Computed effects of mutations in a minibinder against a DUF4258 domain-containing protein

The target was a DUF4258 domain-containing protein from the Patescibacteria group, and the binder was a 74-residue minibinder. The site combined a helix running from R26 to A37, strand residues including I65, V80, R82, F89 and V91, and an N-terminal loop containing A2, K3, F4 and I5. It therefore offered greasy and aromatic surface (F4, F30, F34, V91) edged with positive charge (R26, K33, K35, R82). Both the structures and the binding changes reported here are computational predictions; none was measured.

Target sequence: MAKFIQSANLFEVRSVLGKNIRTTKRYWEFIVKFKHAELENKLPEVLKTIQKAQFVYQDTEHKEIFLYYYKINKHWICAVCRHLSQDGFLVTAYLTAKSKRRGIKVWPKKK

Starting binder sequence: DDEDLTPEEKEARARRILERLNALLDDEGSTVADYRAFRRRQRRFFERAKRYFLGNKNVDPDLRELALFFSGYP

Backbone model:
Amino acid sequence: MAKFIQSANLFEVRSVLGKNIRTTKRYWEFIVKFKHAELENKLPEVLKTIQKAQFVYQDTEHKEIFLYYYKINKHWICAVCRHLSQDGFLVTAYLTAKSKRRGIKVWPKKK
Amino acid sequence: DDEDLTPEEKEARARRILERLNALLDDEGSTVADYRAFRRRQRRFFERAKRYFLGNKNVDPDLRELALFFSGYP
Repeated sequence: MAKFIQSANLFEVRSVLGKNIRTTKRYWEFIVKFKHAELENKLPEVLKTIQKAQFVYQDTEHKEIFLYYYKINKHWICAVCRHLSQDGFLVTAYLTAKSKRRGIKVWPKKK
Repeated sequence: DDEDLTPEEKEARARRILERLNALLDDEGSTVADYRAFRRRQRRFFERAKRYFLGNKNVDPDLRELALFFSGYP
């Protein structure tokens, strides 16, 4: 049986929104090999983005999708996470020049 | 569309796509270009079937997340 997200976790971290976000080694390999080779040695930065995001947006088209942003040096990392009922899953991550994409800002919270 | 697949056909096709994606990853000779060509061929299927996979909590989680892998986000 082919495997994707139903295998052992590579990581599981608690996001700034209080959601446990995970992925598998298999899924991370897909991201690095085929989508974002620039992330091969940047897993710690992706985890930091989830755990300590400066901004988080909730997608309007897919309300279970949250885009976490953190600026490191001269670029932003975006970690796209799906919040599920029991856990959350890393959908993709990438380097970007800006912290704006789409959706409604949900972090930081308003006073 | 009278060419719409049944739920069973959608899941079977998505399962074959996942099998091909895994084979592509395990092929040490595969490239980003190979993946992009493969994704291009599958993207129309997932765009049409996206509601079925993302809106159905009874679907195999691997197939549900595969739909997002091919569409919607960089």

In the starting model, binder helix 1 lay along the target helix, with L24 and L25 against F34 and D26 in a salt bridge with R26. Helix 3 placed L68 and F69 over the strands and helix, and the C-terminal Y73 and P74 reached the target's D59 and Y94. Each round below was compared with the parent sequence, the best design at that point.

Round 1 tested L68E/G72A, both in helix 3. The L68E/G72A variant of the binder was predicted to engage the target far less strongly than the parent sequence did, which was retained. L68 had packed on the target's V91, and G72 had made a backbone hydrogen bond to R102. The model found no reliable placement for the variant. A charged glutamate facing nonpolar V91 may have contributed, but the two mutations were not separated.

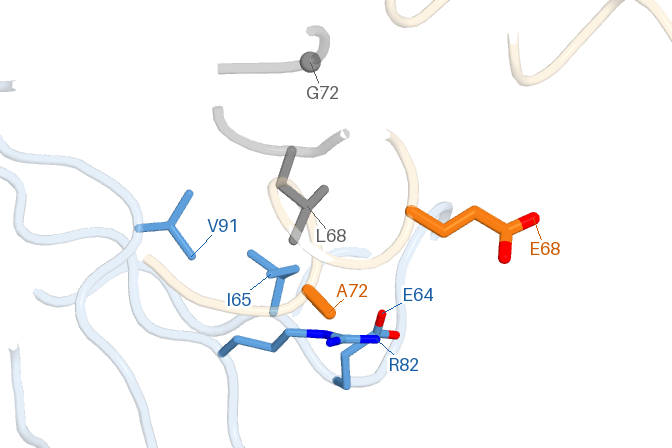
L68E/G72A laid onto the earlier pose, with old side chains in gray, new ones in orange and target residues E64, I65, R82 and V91 in blue. Each close-up shows one of several predicted models, with close polar atoms joined by dashes; the discussion ignores those that don't recur across predictions.

Round 2 tested L21F in helix 1 with L66P in helix 3. From what the model said, L21F/L66P likely diminished binding, and by a large margin, so the parent sequence stood. L21 had packed on the target's F30 and L66 on F4; neither contact could be placed dependably afterward. Proline tends to disrupt helices, a possible reason, although L21F was never tested alone.

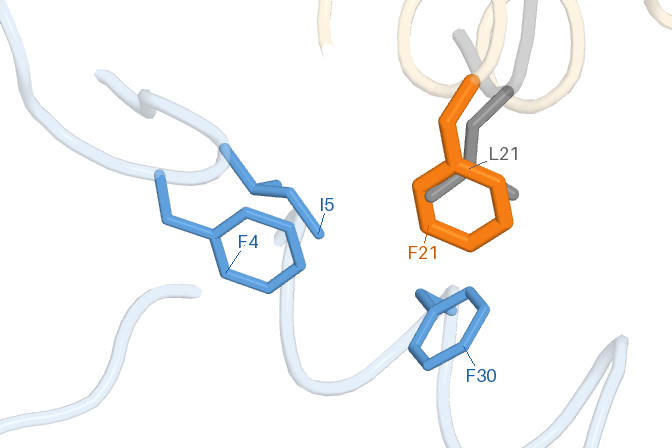
Close-up of L21F, with target residues F4, I5 and F30.

Round 3 tested N22W in helix 1 with R64E in helix 3. The modeled complex suggested that N22W/R64E loosened binding to the target, and the parent sequence was kept. N22 had hydrogen-bonded to the backbone of K3 and to R26; W22 packed on F4 and Y27 instead. E64 turned a like-charge approach to the target's R82 into a salt bridge. The lost polar contacts at position 22 may have outweighed these gains.

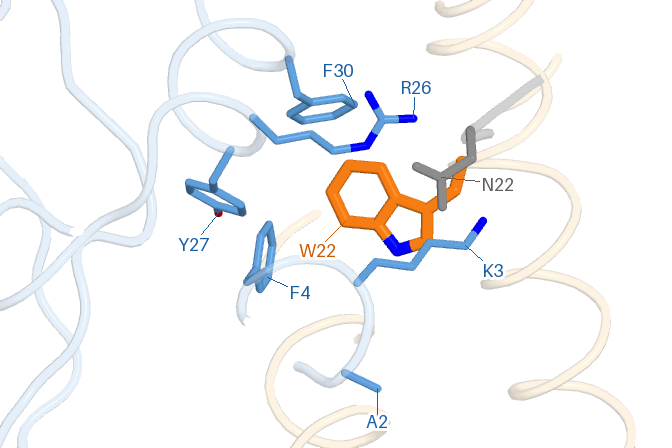
Close-up of N22W, with target residues A2, K3, F4, R26, Y27 and F30.

Round 4 tested D27A, in the loop after helix 1. The predicted outcome of D27A for engagement of the target was a large loss, and the parent sequence was unchanged. D27 had made a backbone hydrogen bond to the target's K33, and no trustworthy pose emerged with alanine. Since that bond did not use the side chain, the contacts do not explain the result.

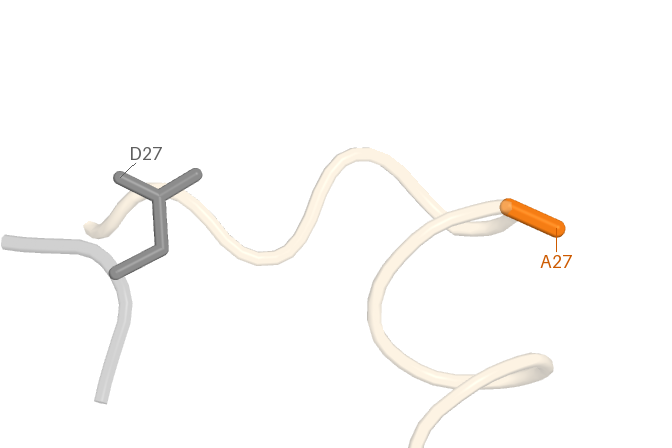
D27A laid onto the earlier pose, with no target residue close enough to be drawn.

Round 5 tested D27Y at the same loop position. The D27Y variant was predicted to engage the target far less strongly than the parent sequence did, and it was not carried forward. The same backbone bond to K33 was at stake, and again the complex could not be modeled with confidence. A small and a bulky aromatic replacement had both failed in the predictions, so size alone does not account for the sensitivity here.

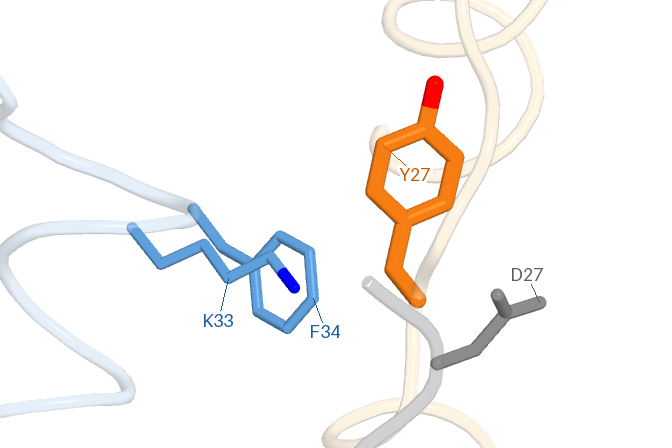
D27Y laid onto the earlier pose, with target residues K33 and F34.

Round 6 tested L25R in helix 1 with D62H in helix 3. From what the model said, L25R/D62H likely diminished binding severely, leaving the parent sequence in place. L25 had packed among R26, E29, F30, K33 and F34, while D62 had hydrogen-bonded to Q6 and to the backbone of I5 and Q6. The variant gave no dependable pose. An arginine near the target's R26 and K33 would bring like charges together, one plausible cause.

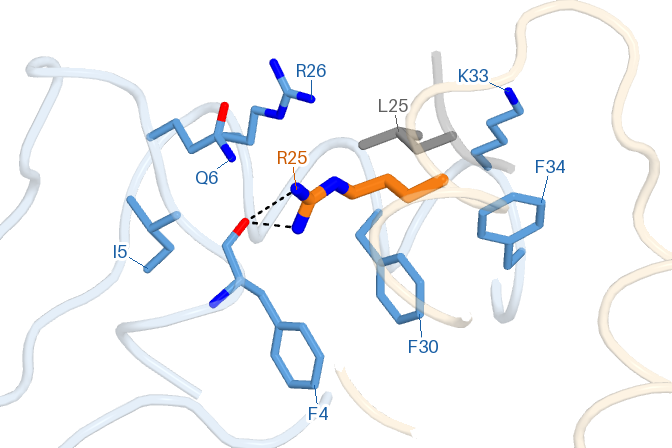
Close-up of L25R, with target residues F4, I5, Q6, R26, F30, K33 and F34.

Round 7 tested E28D, in the loop after helix 1, with F69Q in helix 3. Modeling suggested that E28D/F69Q greatly loosened binding to the target, so the parent sequence remained. E28 had made only slight contact with K33, whereas F69 had packed on F4, Y27, F30 and K35. With the variant, the interface was no longer predicted reliably. Polar glutamine is a poor substitute for an aromatic ring on such a surface, which may explain much of the loss.

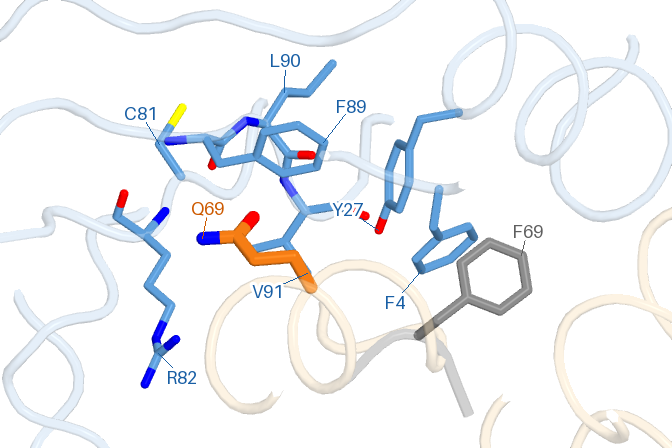
F69Q laid onto the earlier pose, with target residues F4, Y27, C81, R82, F89, L90 and V91.

Round 8 tested R15K/N22D, both in helix 1. The predicted outcome of R15K/N22D for engagement of the target was a loss, and the parent sequence was kept. Position 15 had no steady target contact before or after. D22 gained a salt bridge with the target's R26 and hydrogen bonds to the backbone of K3 and F4, while D60 lost its bond to Q6. The contacts at position 22 looked richer, so they do not explain the decline.

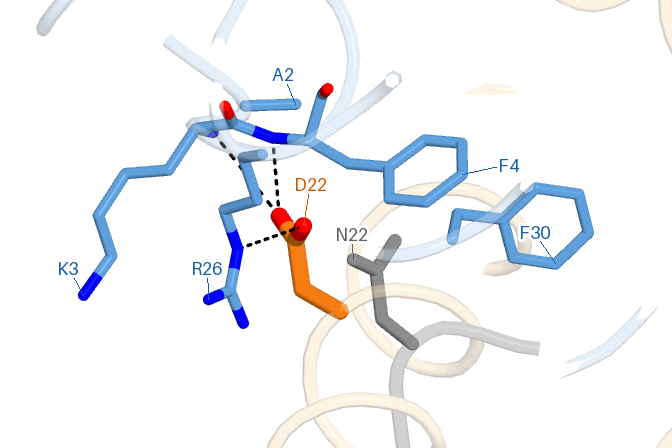
Close-up of N22D, with target residues A2, K3, F4, R26 and F30.

Round 9 tested N22A alone. The N22A variant was predicted to engage the target less strongly than the parent sequence did, and it was set aside. Asparagine's hydrogen bonds to R26 and the backbone of K3 disappeared, leaving only marginal contact with R26. Alanine cannot replace those side-chain bonds, a likely reason for the drop.

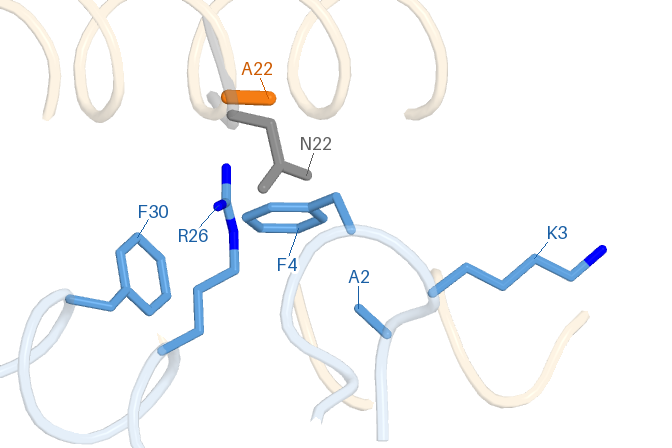
Close-up of N22A, with target residues A2, K3, F4, R26 and F30.

Round 10 tested D26G in helix 1 with D60G in the loop before helix 3. From what the model said, D26G/D60G likely diminished binding, and the parent sequence stood. D26 had formed a salt bridge with the target's R26, and D60 a hydrogen bond to Q6. Glycine has no side chain to make either contact, and the whole pose shifted. Y73 and P74 gained backbone bonds to the target's K35, apparently without compensating.

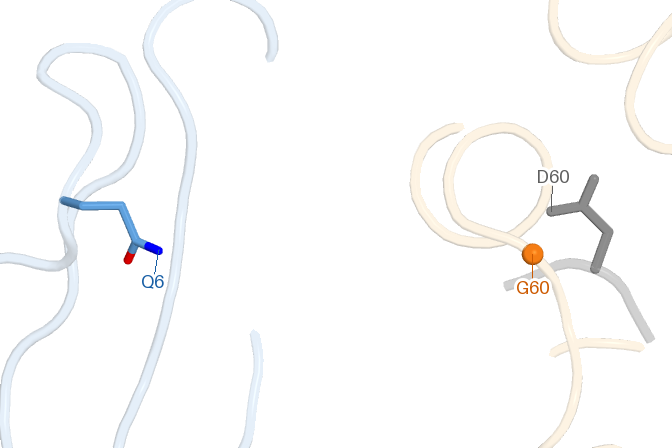
Close-up of D60G, with target residue Q6.

Round 11 tested E19D in helix 1 with E65D in helix 3. The modeled complex suggested that E19D/E65D loosened binding to the target, so the parent sequence was retained. E19 had only grazed A2. D65 kept the salt bridge with R82 but lost the packing that E65 had made on F4 and I5. Aspartate's shorter side chain may account for this, though the mutations were tested together.

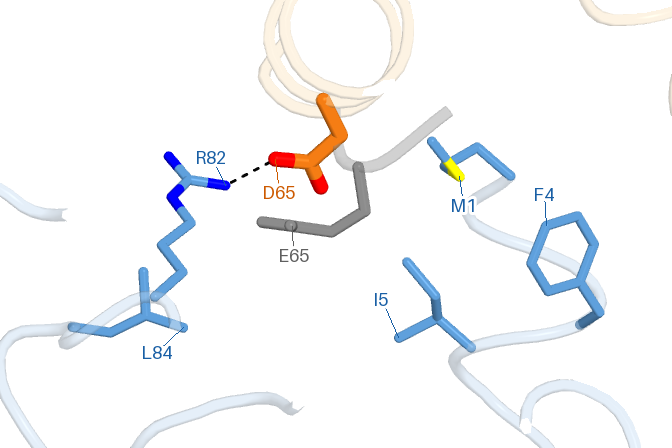
Close-up of E65D, with target residues M1, F4, I5, R82 and L84.

Round 12 tested L21V in helix 1 with Y35K in helix 2. The predicted outcome of L21V/Y35K for engagement of the target was an improvement, and this variant became the parent sequence. V21 packed on F4, F30 and F34, where L21 had touched only F30. The binder's K35 still packed on F34 but exchanged the target's K35 for K33. Broader nonpolar contact at position 21 may have helped, although credit cannot be divided between the mutations.

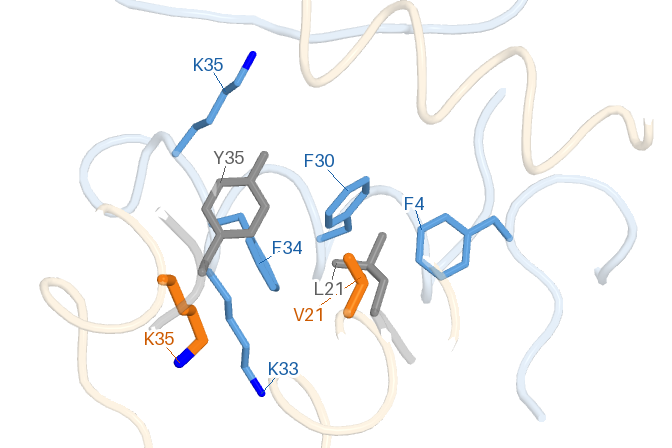
Close-up of L21V/Y35K, with target residues F4, F30, K33, F34 and K35.

Round 13 tested L24E/D26N, both in helix 1. The L24E/D26N variant was predicted to engage the target far less strongly than the new parent sequence did, and it was dropped. L24 had packed on F34, and D26 had held its salt bridge with R26. No credible pose was obtained. The pair put a charge against an aromatic ring and removed one facing arginine, either of which could have hurt.

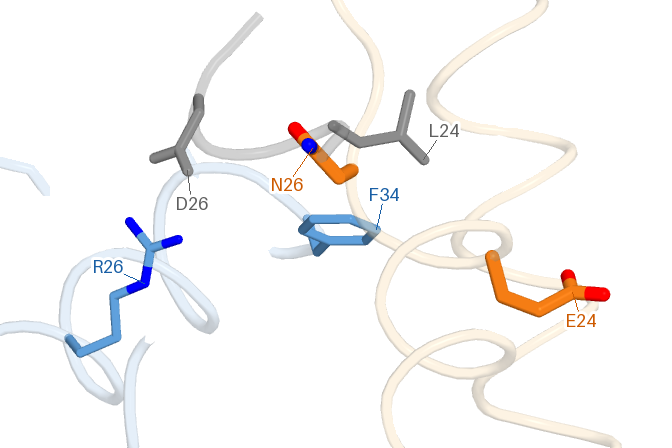
L24E/D26N laid onto the earlier pose, with target residues R26 and F34.

Round 14 tested N22H alone. From what the model said, N22H likely enhanced binding, and it was carried forward. In this parent sequence, N22 had hydrogen-bonded to R26 through both backbone and side chain. H22 kept both bonds, added one to the backbone of A2, and packed on A2 and F4. Histidine's combination of polarity and aromatic surface plausibly suited this spot.

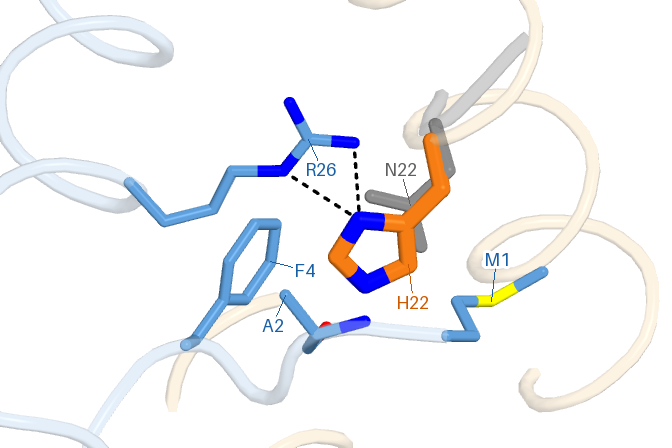
Close-up of N22H, with target residues M1, A2, F4 and R26.

Round 15 tested F69L alone. The modeled complex suggested that F69L loosened binding to the target, and the parent sequence remained. F69 had packed on F30, I31, F34 and K35; L69 packed on F4, Y27 and F30, with the backbone bond to the target's K35 preserved. Leucine is nonpolar but smaller and not aromatic, so it may have filled this region less well.

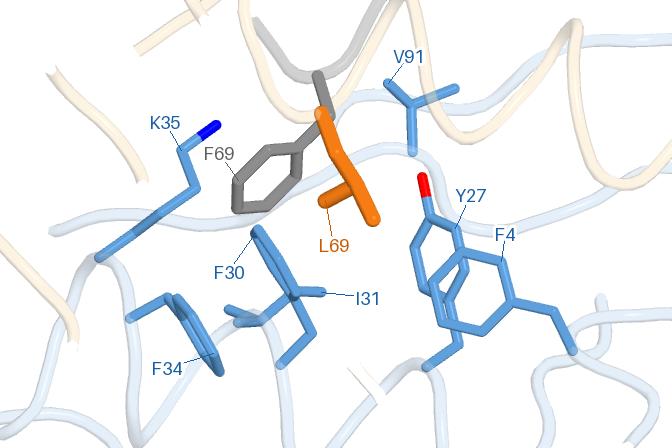
Close-up of F69L, with target residues F4, Y27, F30, I31, F34, K35 and V91.

Round 16 tested L24R in helix 1 with Y73H in the C-terminal loop. The predicted outcome of L24R/Y73H for engagement of the target was a large loss, and the parent sequence did not change. L24 had packed on F34, while Y73 had packed on D59, I65, V80 and R102 and hydrogen-bonded to D59. The modeled interface became unreliable. Placing a charge against F34 is one possible cause; the contribution of Y73H remains unknown.

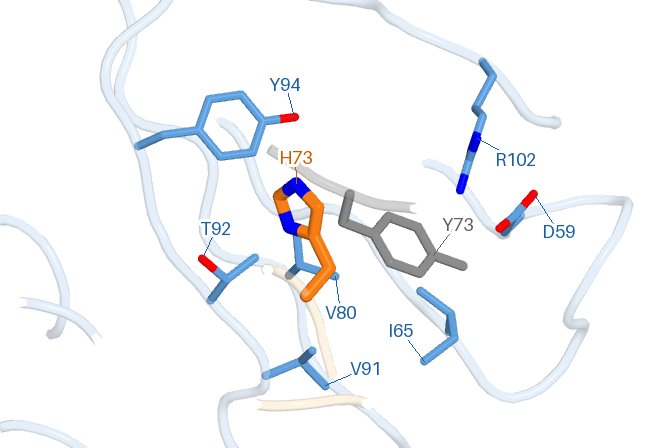
Y73H laid onto the earlier pose, with target residues D59, I65, V80, V91, T92, Y94 and R102.

Round 17 tested E65L/F70I, both in helix 3. The E65L/F70I variant was predicted to engage the target far more strongly than the parent sequence did, and it became the new parent. E65 had packed on I5 and F89; L65 packed on I5, Y27, F89 and V91. F70 had packed on F30, whereas I70 made only slight contact with the target's K35. An uncharged, nonpolar side chain at position 65 fits this greasy patch, a likely but unisolated contribution.

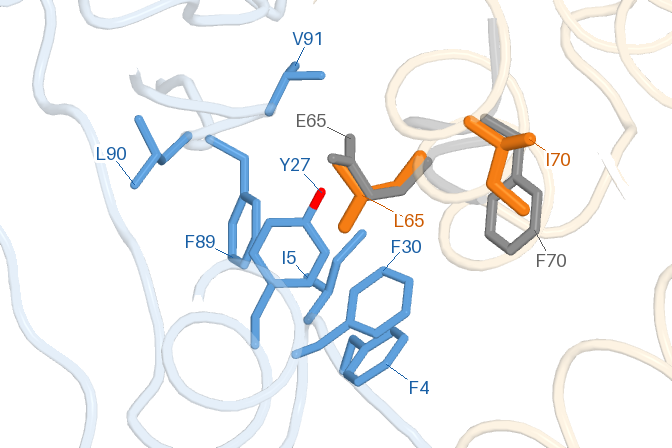
Close-up of E65L/F70I, with target residues F4, I5, Y27, F30, F89, L90 and V91.

Round 18 tested R39V in helix 2 with R64K in helix 3. From what the model said, R39V/R64K likely had no appreciable effect on binding, and the parent sequence was kept. V39 still packed on F34 but lost R39's hydrogen bond to that residue's backbone and its packing on the target's K35. K64 stayed near the like-charged R82 without packing on it. Relief of like charge at position 39 may have offset the lost contacts.

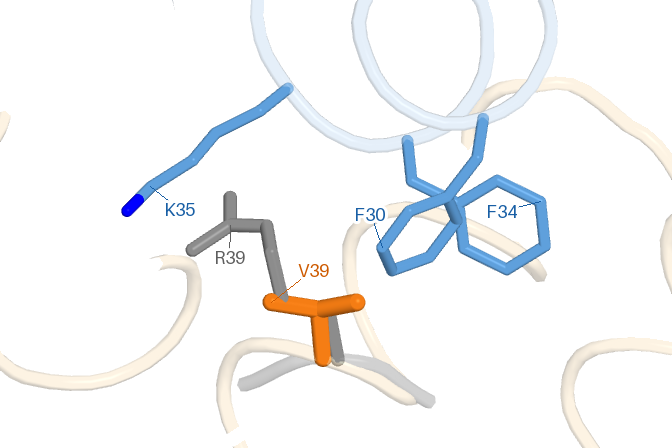
Close-up of R39V, with target residues F30, F34 and K35.

The best design overall was the sequence from round 17, which carried L21V, N22H, Y35K, E65L and F70I. Its predicted binding was far stronger than that of the starting design, and its interface was modeled with confidence.

Final binder sequence: DDEDLTPEEKEARARRILERVHALLDDEGSTVADKRAFRRRQRRFFERAKRYFLGNKNVDPDLRLLALFISGYP

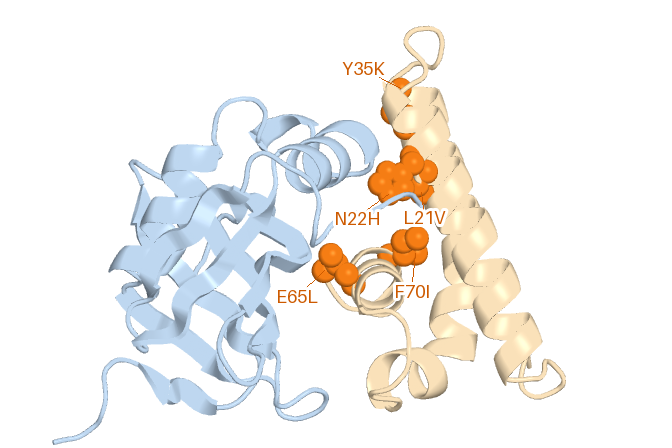
The whole final complex, with the target in pale blue, the binder in pale orange and the side chains that differ from the start as orange spheres.

Taken together, the predictions favor a binder that covers the target's greasy surface with nonpolar side chains and meets its positive rim with selected polar ones. In helix 1, positions 21, 24 and 25 carry the contact with F30 and F34 and call for nonpolar residues; every variant that put a charge at 24 or 25 fell sharply, though always alongside a second mutation. In helix 3, leucine at 65 and 68 suits the patch around I5, F89 and V91, and phenylalanine is favored at 69, where leucine alone was worse.

Position 22 favors histidine, which combines hydrogen bonding to R26 with packing on A2 and F4. Alanine alone was worse there, and the variants carrying tryptophan or aspartate also lost ground. An acidic residue at 26 appears worth keeping opposite the target's R26, although it was never tested in isolation. Aspartate at 27 should also stay, since both single replacements were predicted to be severely harmful for reasons the contacts do not show. Y73 and P74 provide further contacts at the C-terminus, but their individual importance remains unsettled. The predictions advise against charges facing F34 or V91, added positive charge near R26 and K33, and the loss of the aromatic ring at 69.